Side-chain changes in a nanobody modelled against Cmr5

The target was the CRISPR type III-B/RAMP module-associated protein Cmr5 from Thomasclavelia, or possibly one domain of it: MNKKNVNAYITTAYDALKDSSMVENNKLTDNYKAQISAFGASIIMGNVKTAIAYFCKNKDKEVIMKVIYKTLKKGSDLKKITGADLFNDVVNETYSKDDVLEAAIAIKLAMNLFEDVEQNRVDE

The starting nanobody had the sequence: QVQLVESGGGLVQAGGSLRLSCAASGFTFPIVAVYWYRQAPGKEREWVAAIIVFVDRTEYADSVKGRFTISRDNAKNTVYLQMNSLKPEDTAVYYCYVKSLGKYWGQGTQVTVSA

Modelled complex:
């Protein structure tokens, strides 16, 4: 895994998360850390196309595919993209398995920059 | 030992300004992000502003956007919240919250905005 590529995605991943329904008032709205980890595991244990297709057919999980796509394709508009866009660009080899994994890692790291209300309700 | 010291609170008339400081010391790992929260009497603590040092971003709650500015003095490990055009609904205890390797809350500073 190219550490330089993951670092280059972190800021874009932060911006993509902030602009998505996954974040509201600087807080994650659900347990997305577990879901992004499950996505990564699905790629490793299976293949990237199958993992994306599985996440796209569940509306609660499709937002994760949109955020991955936004992270990979700077300048894209979350309101205009779908999970199918990520799938198609993997099928047509615009993005590799490693690109998707690097983006997923960057997104998981960037999630730590937002507050998890349930994890942070108790002081110290 | 990690310490967070908030200061700069006080009583101010509506329309006035205050500058809060959050001085951080004793951190062995780099500060990743600093957040301001506030809690008004009888209400839940709410997020106000953030400076995400790691990605060089500032963020604001809609209720304070355009009026509050968060900034950082890198040399002093101090974060500021400049609060302009204050309103009575800004009355609250303001807390500094710092992410590094761990998560740390300050003790809070009272801001009171009179009509």
């Amino acid at each position: 895994m190219n550490k330089k590529n993951v670092n280059a995605y972190i800021t874009t991943a932060y911006d993509a998360l902030k602009d998505s329904s996954m974040v509201e008032n600087n807080k994650l709205t659900d347990n997305y850390k577990a879901q992004i980890s499950a996505f990564g595991a699905s790629i490793i244990m299976g293949n990237v196309k199958t993992a994306i297709a599985y996440f796209c057919k569940n509306k609660d999980k499709e937002v994760i595919m949109k955020v991955i796509y936004k992270t990979l394709k700077k300048g894209s508009d979350l309101k205009k993209i779908t999970g199918a866009d990520l799938f198609n660009d993997v099928v047509n080899e615009t993005y590799s398995k490693d690109d998707v994994l690097e983006a997923a890692i960057a997104i998981k790291l960037a999630m730590n920059l937002f507050e998890d209300v349930e994890q942070n309700r108790v002081d110290e | 030992q990690v310490q967070l010291v908030e200061s700069g609170g006080g009583l101010v008339q509506a329309g006035g300004s205050l500058r809060l400081s959050c001085a951080a010391s004793g951190f062995t790992f780099p500060i990743v992000a600093v957040y301001w929260y506030r809690q008004a009497p009888g209400k839940e603590r709410e997020w106000v502003a953030a400076i995400i040092v790691f990605v060089d971003r500032t963020e604001y709650a809609d209720s304070v956007k355009g009026r509050f500015t968060i900034s950082r003095d890198n040399a002093k490990n101090t974060v500021y919240l400049q609060m302009n055009s204050l309103k009575p609904e800004d009355t609250a205890v303001y807390y500094c919250y710092v992410k590094s390797l761990g998560k740390y809350w300050g003790q809070g500073t009272q801001v009171t905005v009179s009509a």

The site combined helical target residues, including Ile10, Thr11, Tyr14, Asp15, Lys18, Asn112 and Leu113, with the loop residues Asn25, Asn26, Phe114 and Glu115. The binder's CDR2 lay along the helix bearing Tyr14, while CDR1 and CDR3 met the backbone around Leu113. From its framework, Trp47 rested on the target's Asn25 and Asn26, and Tyr37 on Glu115. Numbering is sequential along each chain and follows no antibody scheme.

All structures and effects on binding were computed from modelled interfaces, and none was measured. Each round altered the best design so far, called the reference, and was compared with it.

1. The first round was Y35M + I52V + E59D. In the binder's CDR1, Tyr35 hydrogen-bonded to the backbone of the target's Leu113. In CDR2, Ile52 lay against Tyr14 and Leu113, and Glu59 formed a hydrogen bond with Tyr14 and a salt bridge with Lys18. Predicted affinity fell sharply, and no reliable complex emerged. Methionine lacks tyrosine's hydroxyl, a possible cause that this combination could not isolate.

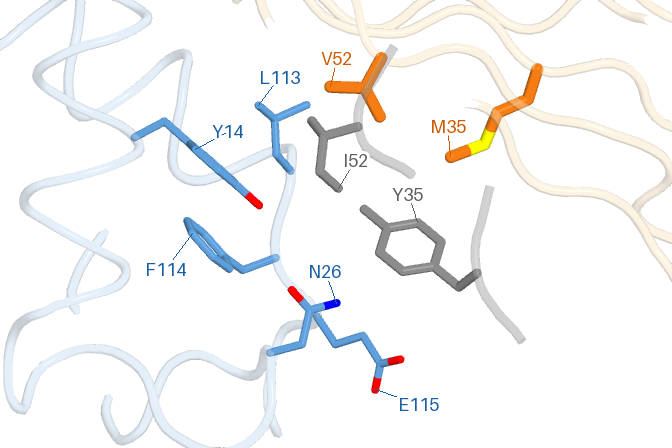
I52V and Y35M near the target's Tyr14, Asn26, Leu113, Phe114 and Glu115, with old side chains gray, new ones orange and target residues blue. Throughout, dashed lines are the polar contacts of just the one model drawn; the text follows the consensus of the predictions, so the two can differ.

2. V55A + K99D + Y104G changed CDR2 and CDR3. The binder's Val55 nestled among Ile10, Thr11, Tyr14 and Leu113, its Lys99 hydrogen-bonded to the backbone of Asn112 and Phe114, and its Tyr104 had no persistent partner. The set was predicted to be very harmful, leaving the binding mode uncertain. Lost nonpolar bulk may have contributed, as may an aspartate unable to donate hydrogen bonds to backbone carbonyls.

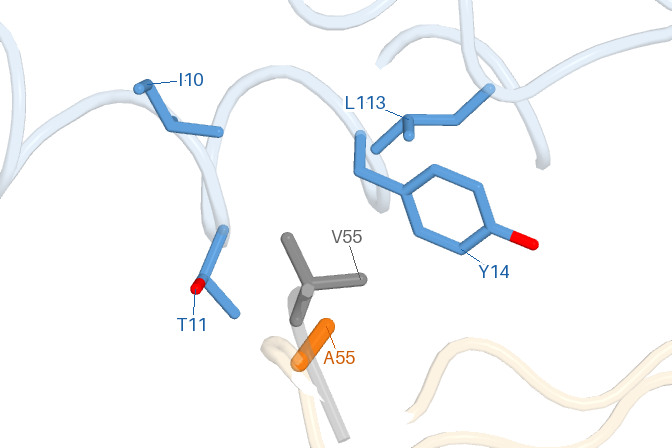
V55A, superposed on the reference pose, with the target's Ile10, Thr11, Tyr14 and Leu113.

3. Y35F + V55I + E59L replaced the binder residues that met the Leu113 backbone, the patch around Ile10, and Tyr14 and Lys18, respectively. These changes were expected to reduce affinity greatly. The variant could not be placed with confidence, perhaps because it gave up both a hydroxyl and a carboxylate used in polar contacts.

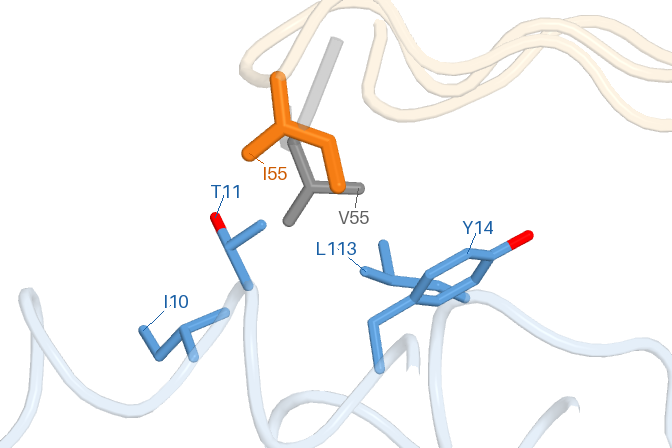
V55I, overlaid on the reference pose, beside the target's Ile10, Thr11, Tyr14 and Leu113.

4. E59D alone shortened the binder's acidic side chain that engaged Tyr14 and Lys18. Predicted affinity rose, and the variant became the reference. Asp59 rested against Lys18 without the former salt bridge or the hydrogen bond to Tyr14, while the binder's Tyr35 gained contact with Asn26. The shorter acid may have let the surfaces settle differently while keeping a negative charge near the lysine.

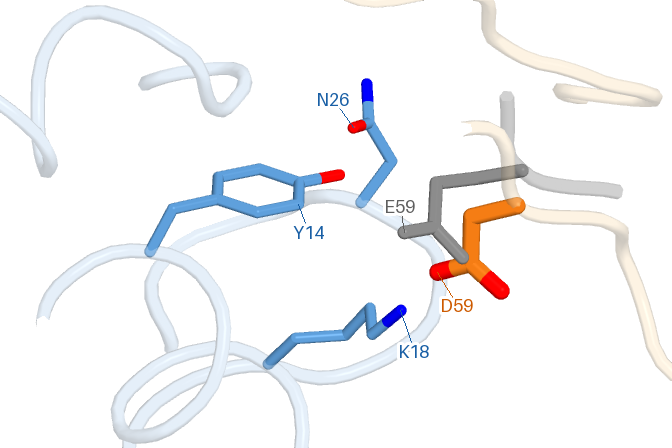
E59D with the target's Tyr14, Lys18 and Asn26.

5. In Y35F + D59S + K99I, the outgoing binder residues were Tyr35, on Asn26 and the Leu113 backbone, Asp59, on Lys18, and Lys99, on the Asn112 and Phe114 backbone. A steep fall in affinity was predicted, with no dependable pose. Each change removed a hydrogen-bond donor or a charge, so any of them could have been responsible.

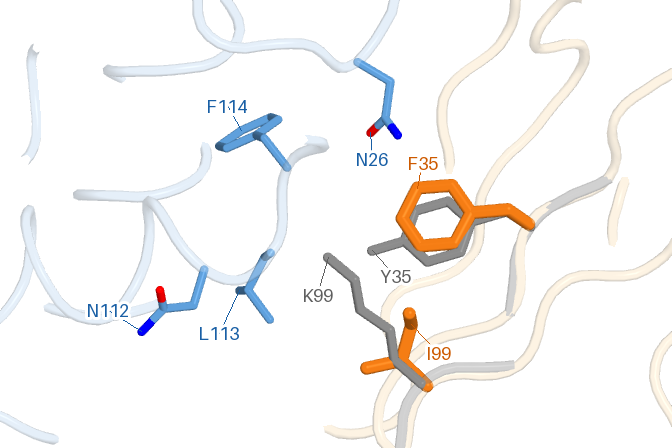
K99I and Y35F, superposed on the reference pose, near the target's Asn26, Asn112, Leu113 and Phe114.

6. R57K altered the binder's CDR2 arginine, which lay along Tyr14 and formed a salt bridge with Asp15. Although it preserved the charge, the change was predicted to be very harmful, and the complex was no longer well defined. Arginine's flat guanidinium group can lie against a ring while pairing with a carboxylate, a dual role that lysine probably filled poorly.

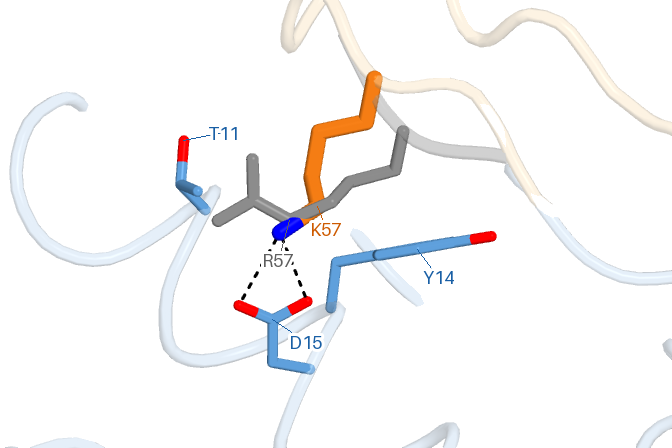
R57K beside the target's Thr11, Tyr14 and Asp15.

7. R57Y put an aromatic ring in place of the same arginine, the partner of Tyr14 and Asp15. Predicted affinity dropped steeply, and no credible arrangement was found. Tyrosine offers a flat face but no positive charge. Taken with the lysine result, this suggested that the position needed both properties.

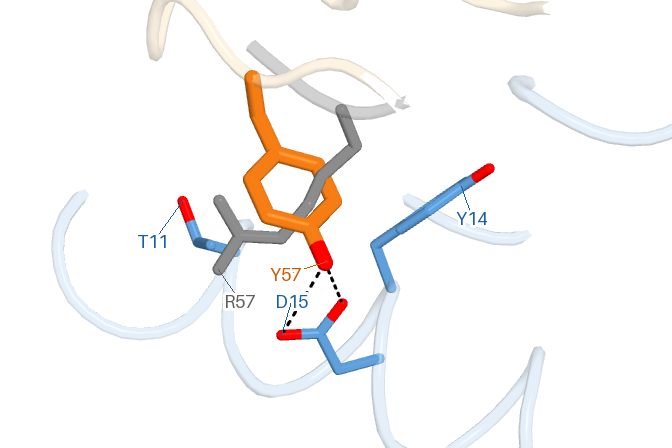
R57Y with the target's Thr11, Tyr14 and Asp15.

8. V32N + Y35V + V55L followed. In the binder's CDR1, Val32 grazed Leu113 and Tyr35 bridged Asn26 and the Leu113 backbone, while Val55 sat in the patch around Ile10. The combination was expected to reduce affinity severely and gave no trustworthy pose. Valine at 35 could not reproduce the tyrosine's hydrogen bond, although the other changes may also have mattered.

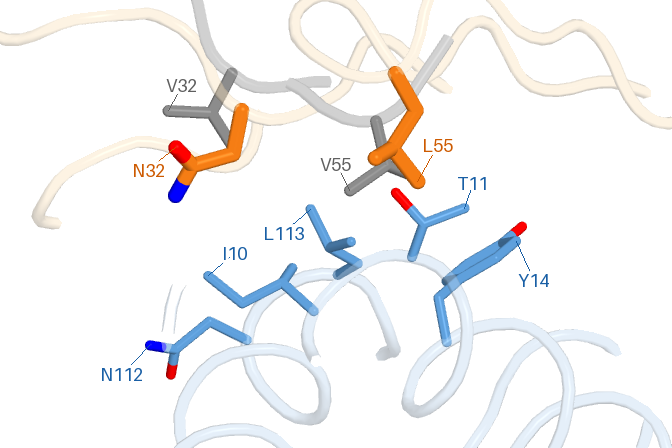
V55L and V32N near the target's Ile10, Thr11, Tyr14, Asn112 and Leu113.

9. K103F replaced a lysine in the binder's CDR3 that only brushed the target's Gln119. It was predicted to be harmful. The new ring reached Val122, but the binder's Lys99 lost its hydrogen bond to the Phe114 backbone. A peripheral hydrophobic contact apparently did not make up for disturbing a more central polar one.

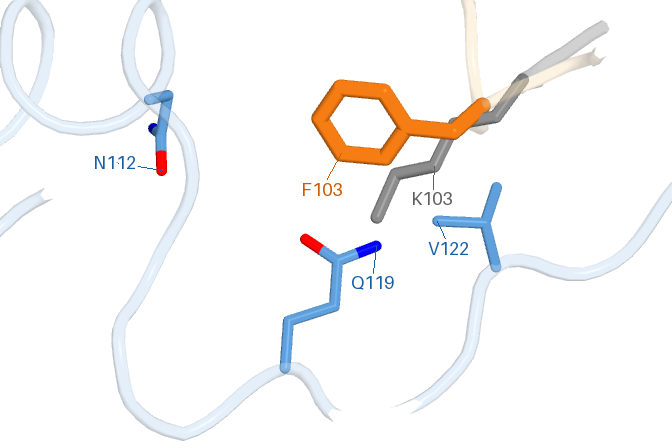
K103F with the target's Asn112, Gln119 and Val122.

10. Y35F + A50Y + R57Y involved the binder's Tyr35, at Asn26 and Leu113, its CDR2 residue Ala50, marginally in contact with Asn26, and its Arg57, at Tyr14 and Asp15. Predicted affinity fell far below that of the reference, and the pose was unresolved. R57Y had done as much alone, so little could be learned about the other changes.

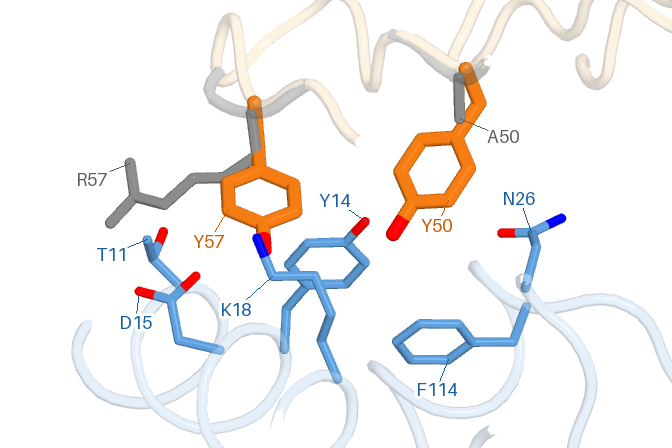
R57Y and A50Y, overlaid on the reference pose, with the target's Thr11, Tyr14, Asp15, Lys18, Asn26 and Phe114.

11. F54Y + K99G + K103R changed the binder's CDR2 residue Phe54, which rested on Ile10, along with Lys99, bonded to the Asn112 and Phe114 backbone, and Lys103, near Gln119. Together they were predicted to be highly harmful, and no convincing complex formed. Removing the side chain at 99 was the most drastic change and a plausible, though unproven, cause.

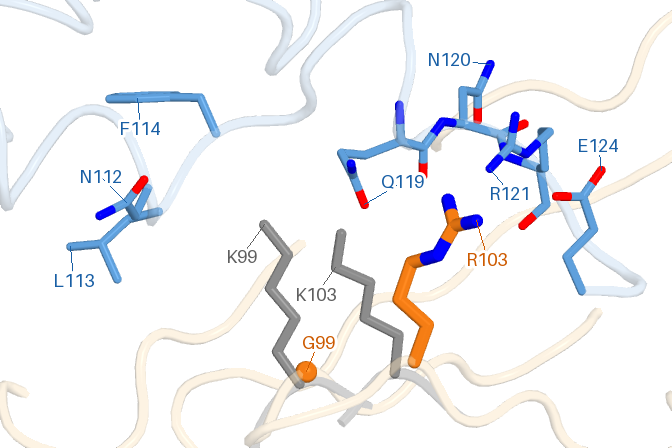
K103R and K99G, superposed on the reference pose, near the target's Asn112, Leu113, Phe114, Gln119, Asn120, Arg121 and Glu124.

12. V53I enlarged a binder CDR2 residue that had no lasting contact with the target. The change was predicted to be harmless, with essentially no gain, and was not retained. Isoleucine likewise stayed clear of the target, which probably explained the indifference.

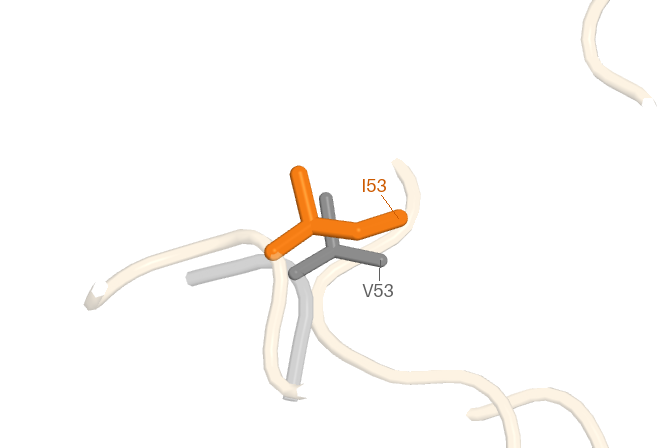
V53I, with no target residue close enough to be drawn.

13. V55L + K99R + K103Y altered the binder's contacts with the patch around Ile10, the Asn112 and Phe114 backbone, and the fringe at Gln119. Predicted affinity fell. Leu55 only skimmed its patch, Arg99 merely grazed Asn112, and Tyr103 lay on Arg121. Elsewhere, the binder's Arg45 and Trp47 gained backbone hydrogen bonds with Asn25, and Asp59 formed a salt bridge with Lys18. However, Tyr37 lost a hydrogen bond to Glu115, and Arg57 came away from Tyr14. The larger side chains may have shifted the binder, trading central contacts for outer ones.

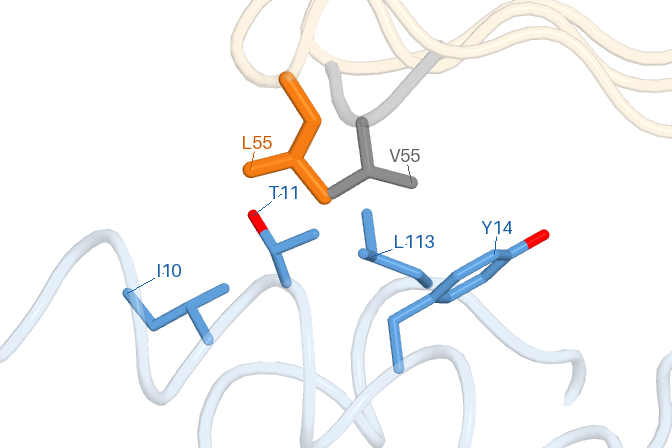
V55L among the target's Ile10, Thr11, Tyr14 and Leu113.

14. I52V + F54E + L101R replaced the binder's Ile52, on Tyr14 and Leu113, its Phe54, on Ile10, and its CDR3 residue Leu101, which had no regular partner. The set was expected to enhance affinity and was carried forward. Val52 kept the isoleucine's contacts, Glu54 left Ile10 and just reached Leu113, and Arg101 made no stable contact. These contacts did not explain the gain, but the ring at 54 was evidently dispensable here. With I52V and E59D both now accepted, Y35M became the likeliest cause of the first round's result.

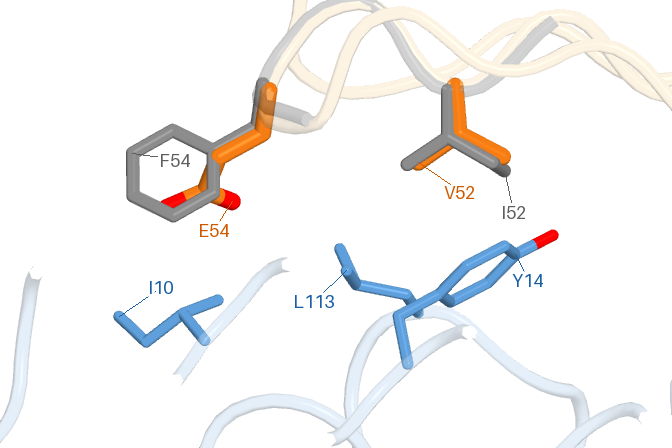
I52V and F54E with the target's Ile10, Tyr14 and Leu113.

15. F29Y + V32P + V53I concerned binder residues largely outside the interface: Phe29 in CDR1 and Val53 had no consistent partners, and Val32 lightly touched Leu113. The combination was predicted to be helpful and became the reference. The new residues remained just as peripheral, but the binder's Tyr97 gained a hydrogen bond to Glu115 as Tyr37 lost one. Val55 slipped off Leu113, and Lys99 lost its bond to Asn112 and came near the target's like-charged Lys33. Since V53I alone had been neutral, the CDR1 changes may have acted through loop shape, with proline possibly adding rigidity.

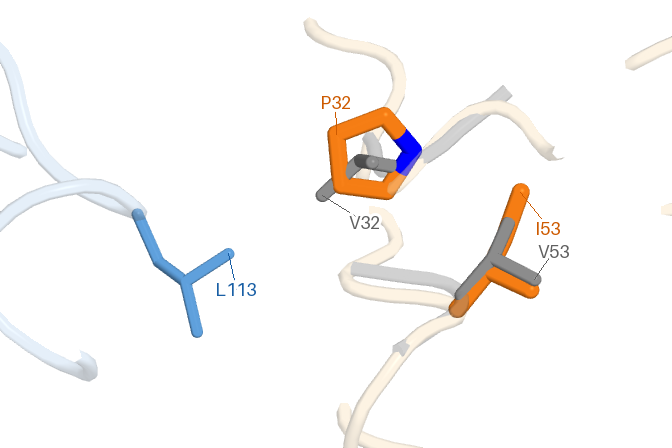
V32P and V53I with the target's Leu113.

16. Y35H exchanged the binder's tyrosine, which lay on Asn26 and bonded to the Leu113 backbone, for a smaller polar ring. This was expected to reduce affinity. His35 hydrogen-bonded to Asn26 but no longer to Leu113, and the binder's Val55 lost contact with Ile10. Histidine was probably too short to span the same gap.

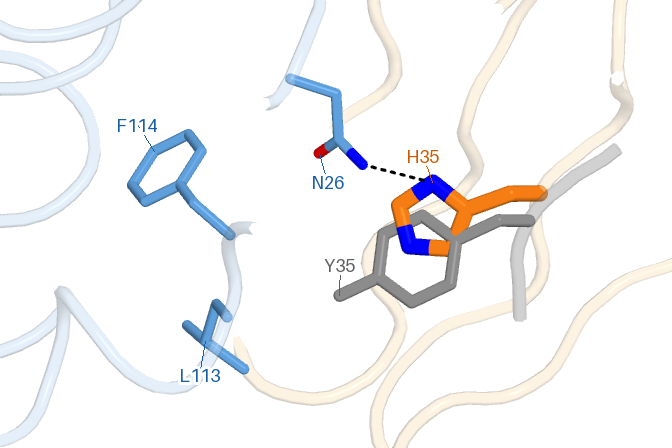
Y35H near the target's Asn26, Leu113 and Phe114.

17. D59K reversed the charge of the binder residue resting on Lys18. Predicted affinity fell drastically, and the binder had no well-supported position. Repulsion between the lysines was the likely reason, consistent with both acids having been accommodated here.

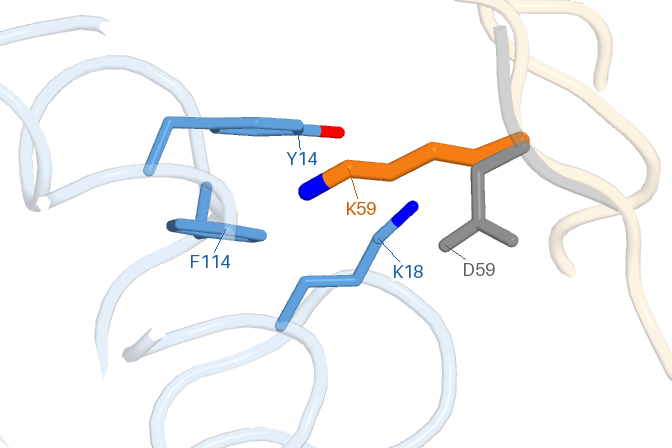
D59K, overlaid on the reference pose, with the target's Tyr14, Lys18 and Phe114.

18. Y35I placed a branched aliphatic side chain where the binder's tyrosine met Asn26 and the Leu113 backbone. It was predicted to be very harmful and yielded no reliable pose. Isoleucine has neither a ring nor a hydrogen-bonding group, which may explain why it cost more than histidine.

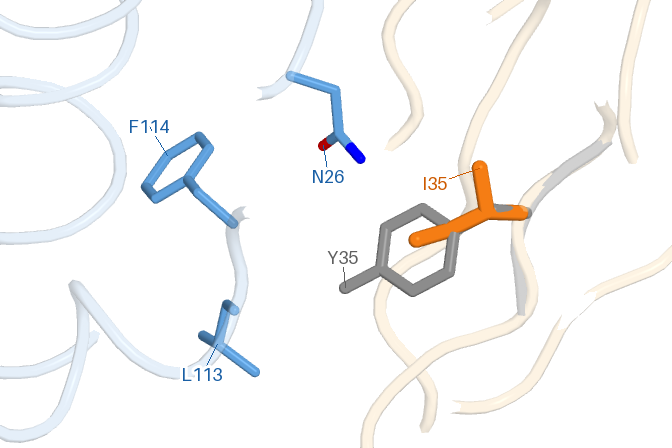
Y35I, superposed on the reference pose, near the target's Asn26, Leu113 and Phe114.

The best design overall came from round 15 and carried F29Y + V32P + I52V + V53I + F54E + E59D + L101R. Its interface was confidently modelled, and its predicted affinity was far above that of the starting nanobody. Its sequence was: QVQLVESGGGLVQAGGSLRLSCAASGFTYPIPAVYWYRQAPGKEREWVAAIVIEVDRTDYADSVKGRFTISRDNAKNTVYLQMNSLKPEDTAVYYCYVKSRGKYWGQGTQVTVSA

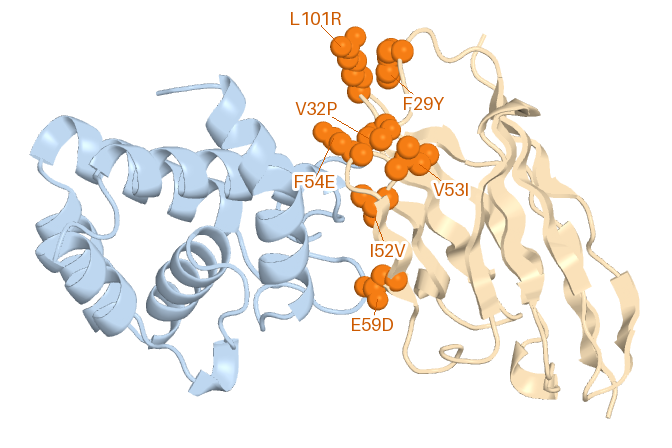
The whole final complex, with the target pale blue, the binder pale orange and side chains that differ from the start as orange spheres.

For this target, the predictions most clearly favored tyrosine at binder position 35, spanning Asn26 and the Leu113 backbone, arginine at 57, against Tyr14 and Asp15, and an acid at 59, preferably aspartate, beside Lys18. The best design also used compact hydrophobic residues on the helical face, with Val52 on Tyr14 and Leu113, and Val55 on Ile10, Thr11 and Tyr14. Its Lys99 bonded to the Phe114 backbone and formed a salt bridge with Asp116, despite the nearby Lys33. Val55 and Lys99 were only ever replaced alongside other changes, so the case for them was weaker. Around the target's loops, the binder's Trp47 covered Asn25 and Asn26, Tyr37 hydrogen-bonded to Asn26, and Tyr97 engaged Glu115, though none of these was varied.

The predictions argued against a shorter or aliphatic residue at 35, a substitute offering only charge or only a flat face at 57, a positive charge at 59, and outlying hydrophobic contacts gained at the expense of backbone hydrogen bonds. They favored keeping the central contacts and making modest adjustments around them.